Researcher: The target is a dehydratase from Actinomycetes, possibly a single domain of it. Its site combines beta strands with nearby helices.

The target sequence is MTDVHELAAALREHLGARGETATTEVERGALRSFARATGDPHPVHHGDVAPPTYVAALRAPLPDLPRPAEPFRSHLHTDDEIVLHQPIRAGDVLETVAELTDVFVKEGRVGPMLFTQVTFTTTRDGEPVSTVAWTEVEHA

The starting minibinder is SDDTIEIKLNFGGAPASFDDSKPPFADARPAENDPPGRYWVADVNAEVNGRPAVIRKGYPRRR

Computed backbone of the complex, before any changes:
């Protein structure tokens, strides 16, 4: 699969594919370390409540997806979109799943550019906590 | 009564590294107040609930 358009078509057949659930127990020390590392200015985020961007550091395995025959020479992270519905606190047990949610191609100066969006959905006891939509672009 | 927080981050066009032992962007650096060495940090352009901001985002780091 060396043709970007053919790869994109194969990836579109996997829209909605999900990886395995990852479980995270939120440790107070990890929250405080994140707040210090990022210089969060809000005192509440240096205690038991996570800074809102903490969810973007949570990881889950990607689904098994079609791969190009050769790695792309360029791979850029273009943007994140974070939606946080509920605060996260020390002691929470979170479940995160990665899902392929978008695939498209744009024509650029260097040829076709493959855009993929993976969305990480995090829940606590089955209730929605956050989504993080991670968009990347790849090209030859 | 919606307590939802929306944050949109734009990273520009700099090449990213997918090796956590290396900076994810040219401007990323090891966090200074991070004794376990868990994070790369970078200042990124953002919108927080529709308002422009520059925020410091943490990325996973592997020593």
């Amino acid at each position: 699969m060396t043709d970007v358009h053919e790869l994109a078509a194969a990836l579109r057949e996997h829209l909605g594919a999900r990886g395995e659930t990852a479980t995270t127990e939120v440790e107070r020390g990890a929250l405080r370390s994140f707040a210090r590392a990022t210089g969060d200015p809000h005192p509440v985020h240096h205690g038991d409540v996570a800074p809102p961007t903490y969810v973007a550091a949570l990881r889950a395995p990607l689904p098994d997806l079609p791969r190009p025959a050769e790695p792309f020479r360029s791979h850029l992270h273009t943007d994140d979109e974070i939606v946080l519905h509920q605060p996260i606190r020390a002691g929470d047990v979170l479940e995160t799943v990665a899902e392929l949610t978008d695939v498209f191609v744009k024509e650029g100066r260097v040829g076709p550019m493959l855009f993929t969006q993976v969305t990480f959905t995090t829940t606590r006891d089955g209730e929605p906590v956050s989504t993080v939509a991670w968009t990347e672009v790849e090209h030859a | 009564s919606d307590d939802t927080i929306e944050i949109k981050l734009n990273f520009g066009g700099a090449p990213a590294s997918f090796d956590d032992s290396k900076p994810p962007f040219a401007d990323a650096r090891p966090a200074e107040n991070d004794p376990p060495g868990r994070y790369w940090v970078a200042d990124v352009n953002a919108e927080v609930n529709g308002r422009p901001a520059v925020i410091r985002k943490g990325y996973p780091r592997r020593r």

How do they meet?

Modeller: Every structure and binding effect here is computed, not measured. The binder's first strand and the following stretch pair with the target backbone between His75 and Leu84, while its third and fourth strands face the target helix around Ala37. Each round mutates the running best, initially this design.

Researcher: Round 1 makes K8E and R56N. Binder Lys8 rests against target Glu81, and Arg56 against target Thr38. What happens?

Modeller: The pair is predicted to diminish binding sharply, leaving no reliable pose. Repulsion between the new glutamate and target Glu81 may contribute.

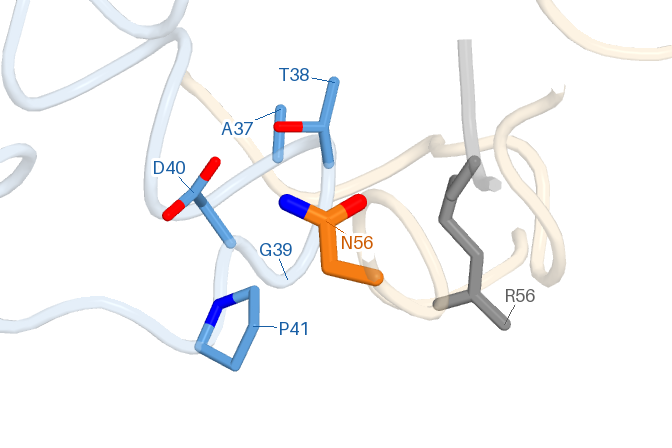
R56N, overlaid on the earlier pose near target Ala37 to Pro41, with the old side chain gray, the new orange and target residues blue. These views use one predicted model apiece and draw its polar contacts as dashes; the text follows the consensus of the predictions, so the two can differ.

Researcher: Round 2 combines R38K, whose arginine touches target Ala30, with R56Q, beside target Thr38.

Modeller: This is expected to be a weaker binder. Binder Gln56 keeps target Thr38 and hydrogen-bonds to the Gly39 backbone, but binder Lys38 finds no steady partner. Lost contacts with target Ser33 and Arg59 may add to the cost.

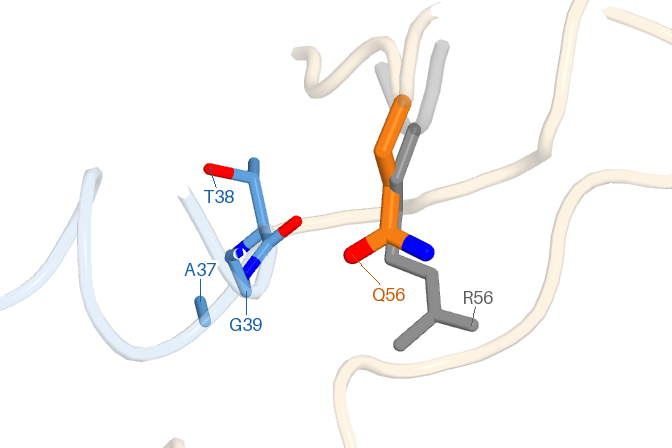
R56Q beside target Ala37, Thr38 and Gly39.

Researcher: What about I5P and L9A in round 3? Binder Ile5 touches target Pro52 and pairs with Leu84; binder Leu9 pairs with target Asp80.

Modeller: A far weaker binder is expected, with no dependable placement. Proline lacks the backbone NH used in strand pairing, and alanine offers less packing, so either could undermine this strand.

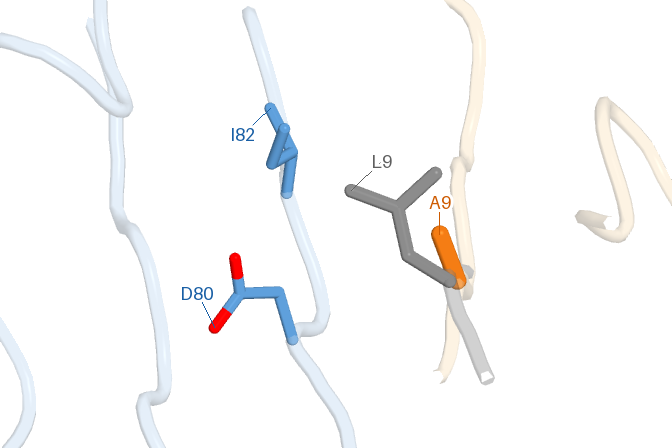
L9A, overlaid on the earlier pose near target Asp80 and Ile82.

Researcher: Round 4 joins A31Y, where alanine meets target Ala37, to R56N, at target Thr38.

Modeller: They are predicted to diminish binding, and the pose is uncertain. Tyrosine may crowd the helix, though the recurring losses when binder Arg56 is replaced suggest its long side chain matters.

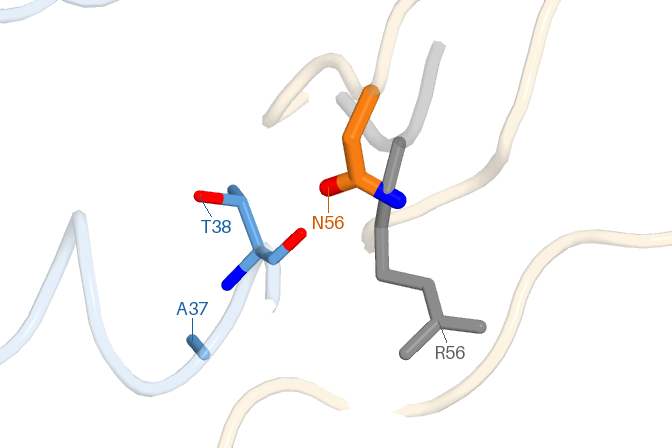
R56N beside target Ala37 and Thr38.

Researcher: Round 5 brings I7E and G58N. Binder Ile7 pairs with and packs against target Ile82; binder Gly58 grazes target Phe34 and Thr38.

Modeller: Binding is predicted to diminish greatly, and no trustworthy pose emerges. A charge against a hydrophobic neighbour is probably costly, and asparagine may not fit the glycine's space.

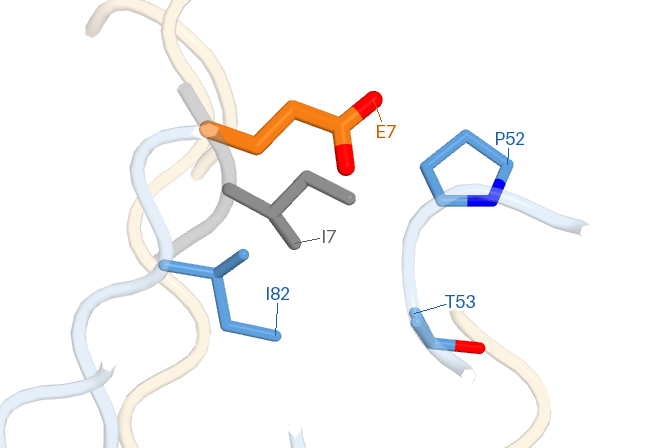
I7E, overlaid on the earlier pose near target Pro52, Thr53 and Ile82.

Researcher: Round 6 has E6Y and V41S. Binder Glu6 brushes target Ile82 and Val83, and binder Val41 sits against target Ala37.

Modeller: Expect a weaker binder, with its placement unresolved. Serine may give up useful nonpolar packing, but the two effects cannot be separated.

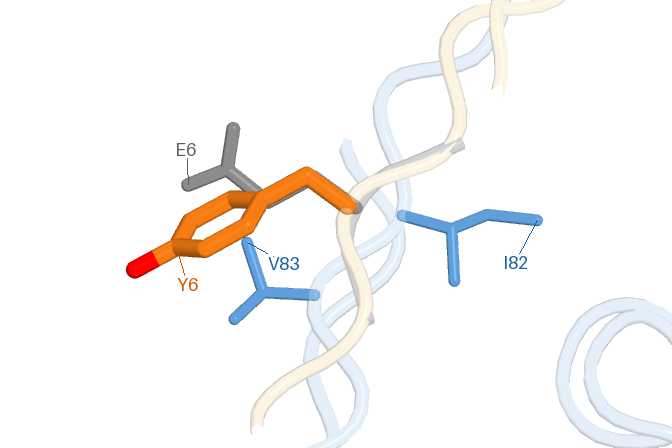
E6Y beside target Ile82 and Val83.

Researcher: And I7T with K8M in round 7, replacing the partners of target Ile82 and Glu81?

Modeller: These are predicted to diminish binding severely, without a settled pose. Threonine is less hydrophobic, and methionine removes a positive charge beside an acid; both could hurt. The starting design remains the running best.

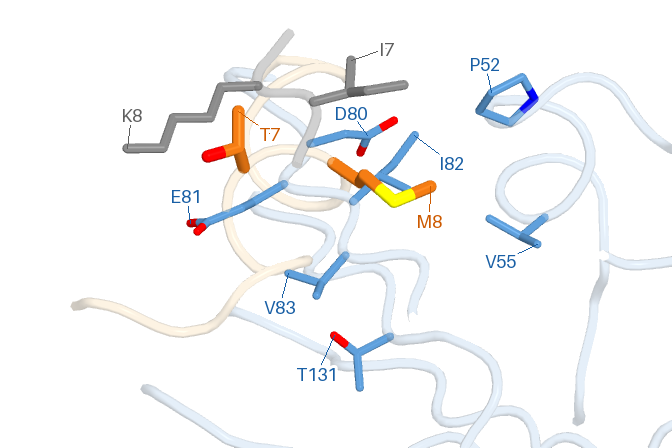
I7T and K8M, overlaid on the earlier pose near target Pro52, Glu81 and Ile82.

Researcher: Round 8 makes Y39H and K57V. Binder Tyr39 leans on target Phe34, while binder Lys57 skims target Thr38, Ala56 and Asp80.

Modeller: The pair is predicted to boost binding and becomes the running best. Binder His39 contacts target Ser33, Phe34 and Ala37, Val57 reaches target Thr53, and Tyr59 gains target Ala56 and Ala57. Broader packing on the helices plausibly outweighs lost contacts with target Ala30 and Arg59.

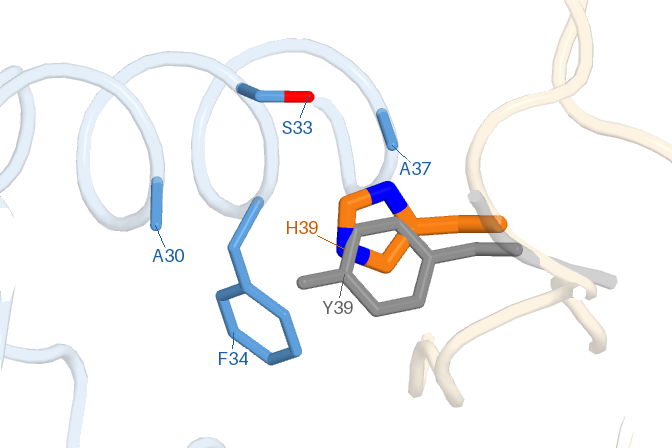
Y39H beside target Ala30, Ser33, Phe34 and Ala37.

Researcher: Round 9 tries A14V and F18R. Binder Ala14 pairs with target His77. Binder Phe18 lies against target Trp134 and Glu136, its backbone hydrogen-bonded to target Arg59.

Modeller: A stronger binder is expected, and both mutations carry forward. Binder Val14 preserves the pairing, while Arg18 touches target His75 and forms a salt bridge with Glu136. That charge match may explain the gain, despite lost packing at target Pro52 and Asp80, though valine could contribute.

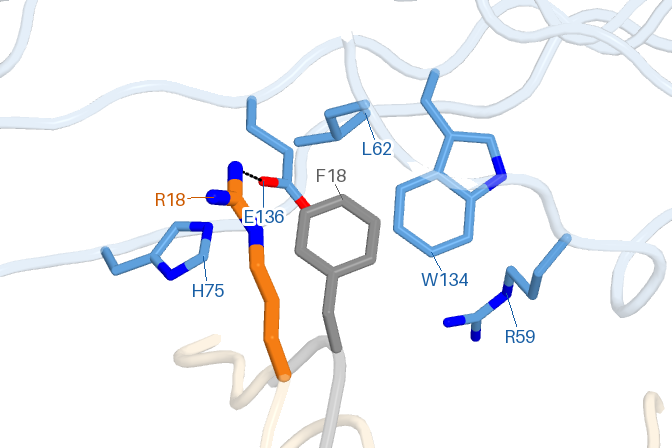
F18R among target Arg59, His75, Trp134 and Glu136.

Researcher: In round 10, T4I replaces a hydrogen-bond partner of target His85, and P60L a proline just touching target Ala57.

Modeller: Predicted binding is about unchanged, so neither stays. Binder Ile4 loses the hydrogen bond and Leu60 has no steady contact. These positions may be peripheral, or gains at target Pro52 and Ser33 may compensate.

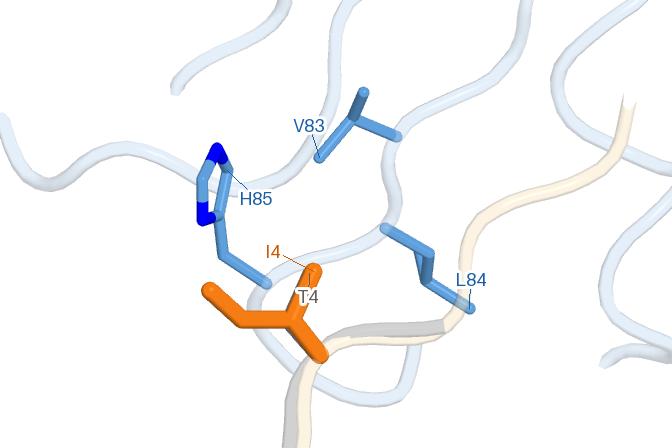
T4I beside target Val83, Leu84 and His85.

Researcher: Round 11 makes E6V and A42V. Binder Glu6 only brushes target Ile82 and Val83, and binder Ala42 has no lasting target contact.

Modeller: Together they are predicted to boost binding, giving a new running best. Binder Val6 packs against target Val83, while binder Val42 stays off the interface; contacts with target Asp79 and His75 drop away. Valine favors strands, so either mutation might also steady the fold.

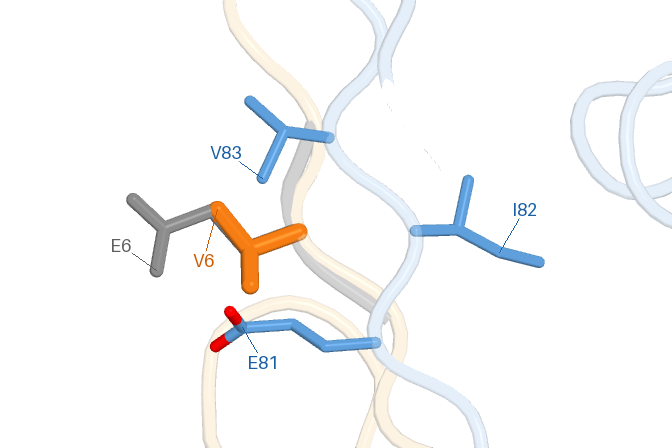
E6V beside target Glu81, Ile82 and Val83.

Researcher: Round 12 combines I7L, at target Ile82, with A16G, whose alanine pairs with the target's His75 backbone.

Modeller: This is expected to be a much weaker binder. Binder Leu7 keeps target Ile82 and adds Pro52 and Thr53, but binder Gly16 loses its pairing, and other packing on target Ile82, Ala37 and Ala57 disappears. Leucine's shape may shift the binder, or glycine may loosen the loop.

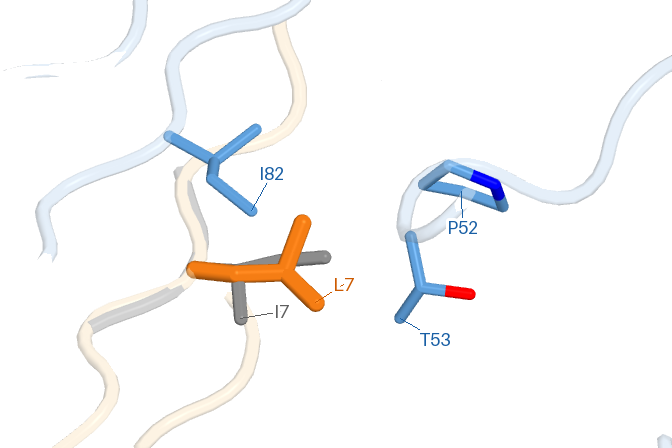
I7L among target Pro52, Thr53 and Ile82.

Researcher: Round 13 has I5M and R38K. Binder Ile5 pairs with and rests on target Leu84; binder Arg38 grazes target Ser33.

Modeller: Binding is expected to hold level, and the running best stands. Binder Met5 keeps the pairing but packs against target Pro52 instead, while binder Lys38 remains marginal. Position 5 seems to tolerate another hydrophobic residue if the backbone bond survives.

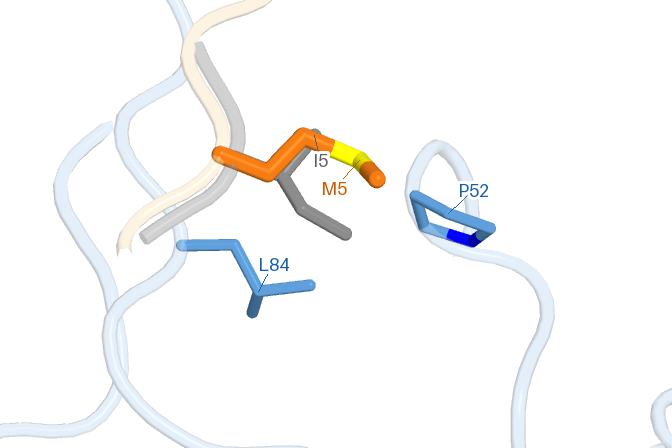
I5M beside target Pro52 and Leu84.

Researcher: What of G13E and V57L in round 14? Binder Gly13 pairs with target His77, and binder Val57 now lightly touches target Thr38, Thr53 and Ala56.

Modeller: Little change in binding is predicted, so neither is kept. Binder Glu13 meets target Leu76, Leu57 meets target Thr53, and Val14 packs against target His77. Losing backbone bonds from binder positions 12 and 13 may cancel these gains.

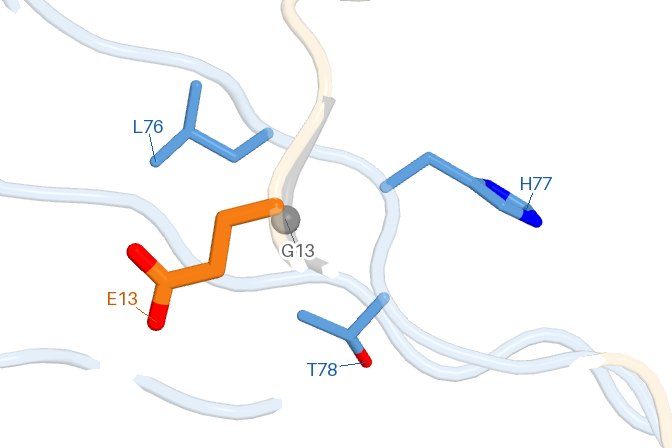
G13E beside target Leu76, His77 and Thr78.

Researcher: Round 15 makes R18K, at the salt bridge to target Glu136, and F25N, whose ring lies against target His77.

Modeller: They are predicted to diminish binding steeply. Binder Lys18 retains the bridge and Asn25 hydrogen-bonds to target His77, while binder Leu9 loses target Ile82. Removing aromatic packing may matter, but the contacts do not readily explain so large a drop.

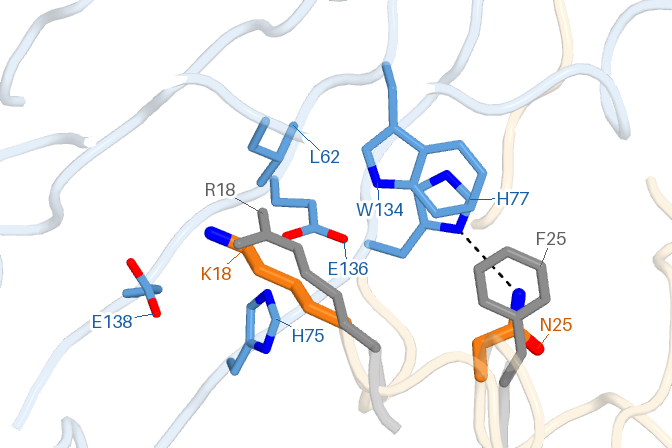
R18K and F25N near target His75, His77, Trp134 and Glu136.

Researcher: Round 16 tries K8R, where lysine touches target Glu81, and G13S, where glycine pairs with target His77.

Modeller: An equally strong binder, roughly, is expected, and neither is adopted. Binder Arg8 gains a salt bridge to target Glu81, but binder Ser13 loses its backbone bond, perhaps an even trade.

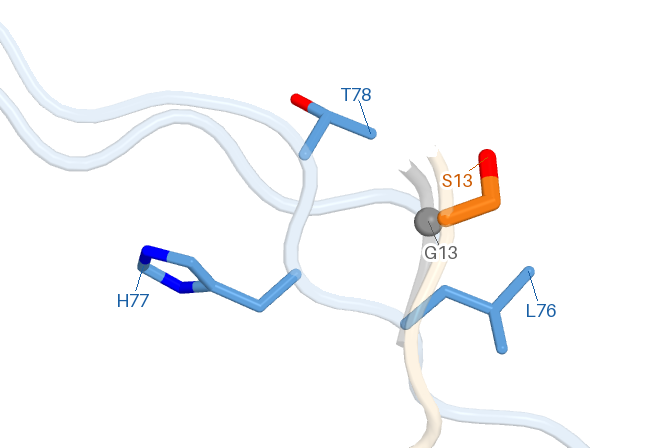
G13S beside target Leu76, His77 and Thr78.

Researcher: Which design is best overall?

Modeller: The one from round 11, carrying E6V, A14V, F18R, Y39H, A42V and K57V, is expected to be a far stronger binder than the start.

Its sequence is SDDTIVIKLNFGGVPASRDDSKPPFADARPAENDPPGRHWVVDVNAEVNGRPAVIRVGYPRRR

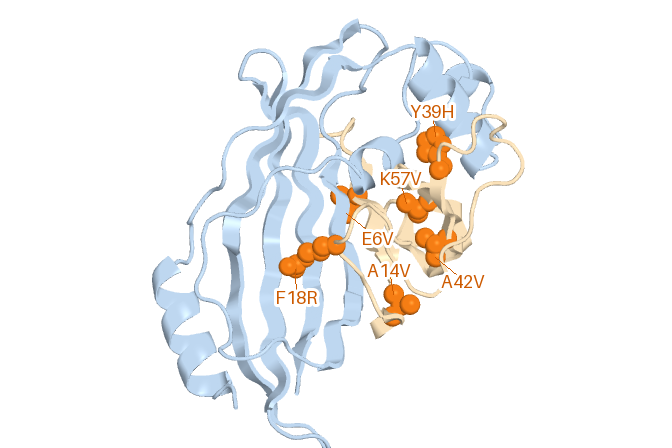
The final complex, with the target pale blue, the binder pale orange and side chains differing from the start as orange spheres.

Researcher: What does this target want from a binder?

Modeller: The predictions favor backbone pairing from binder positions 5 to 16, with hydrophobic side chains at 5, 7, 9 and 11, valine at 6, and positive charges at 8 and 18 facing target Glu81 and Glu136. They also favor binder Phe25 against target His77, and binder His39, Val41 and Arg56 along the target helix.

They disfavor proline or acids in the first strand, replacing binder Ile7 even with leucine, and glycine at 16. Added contacts seem to bring no benefit when they cost strand pairing. Since the mutations all come in pairs, each single-position preference remains an inference.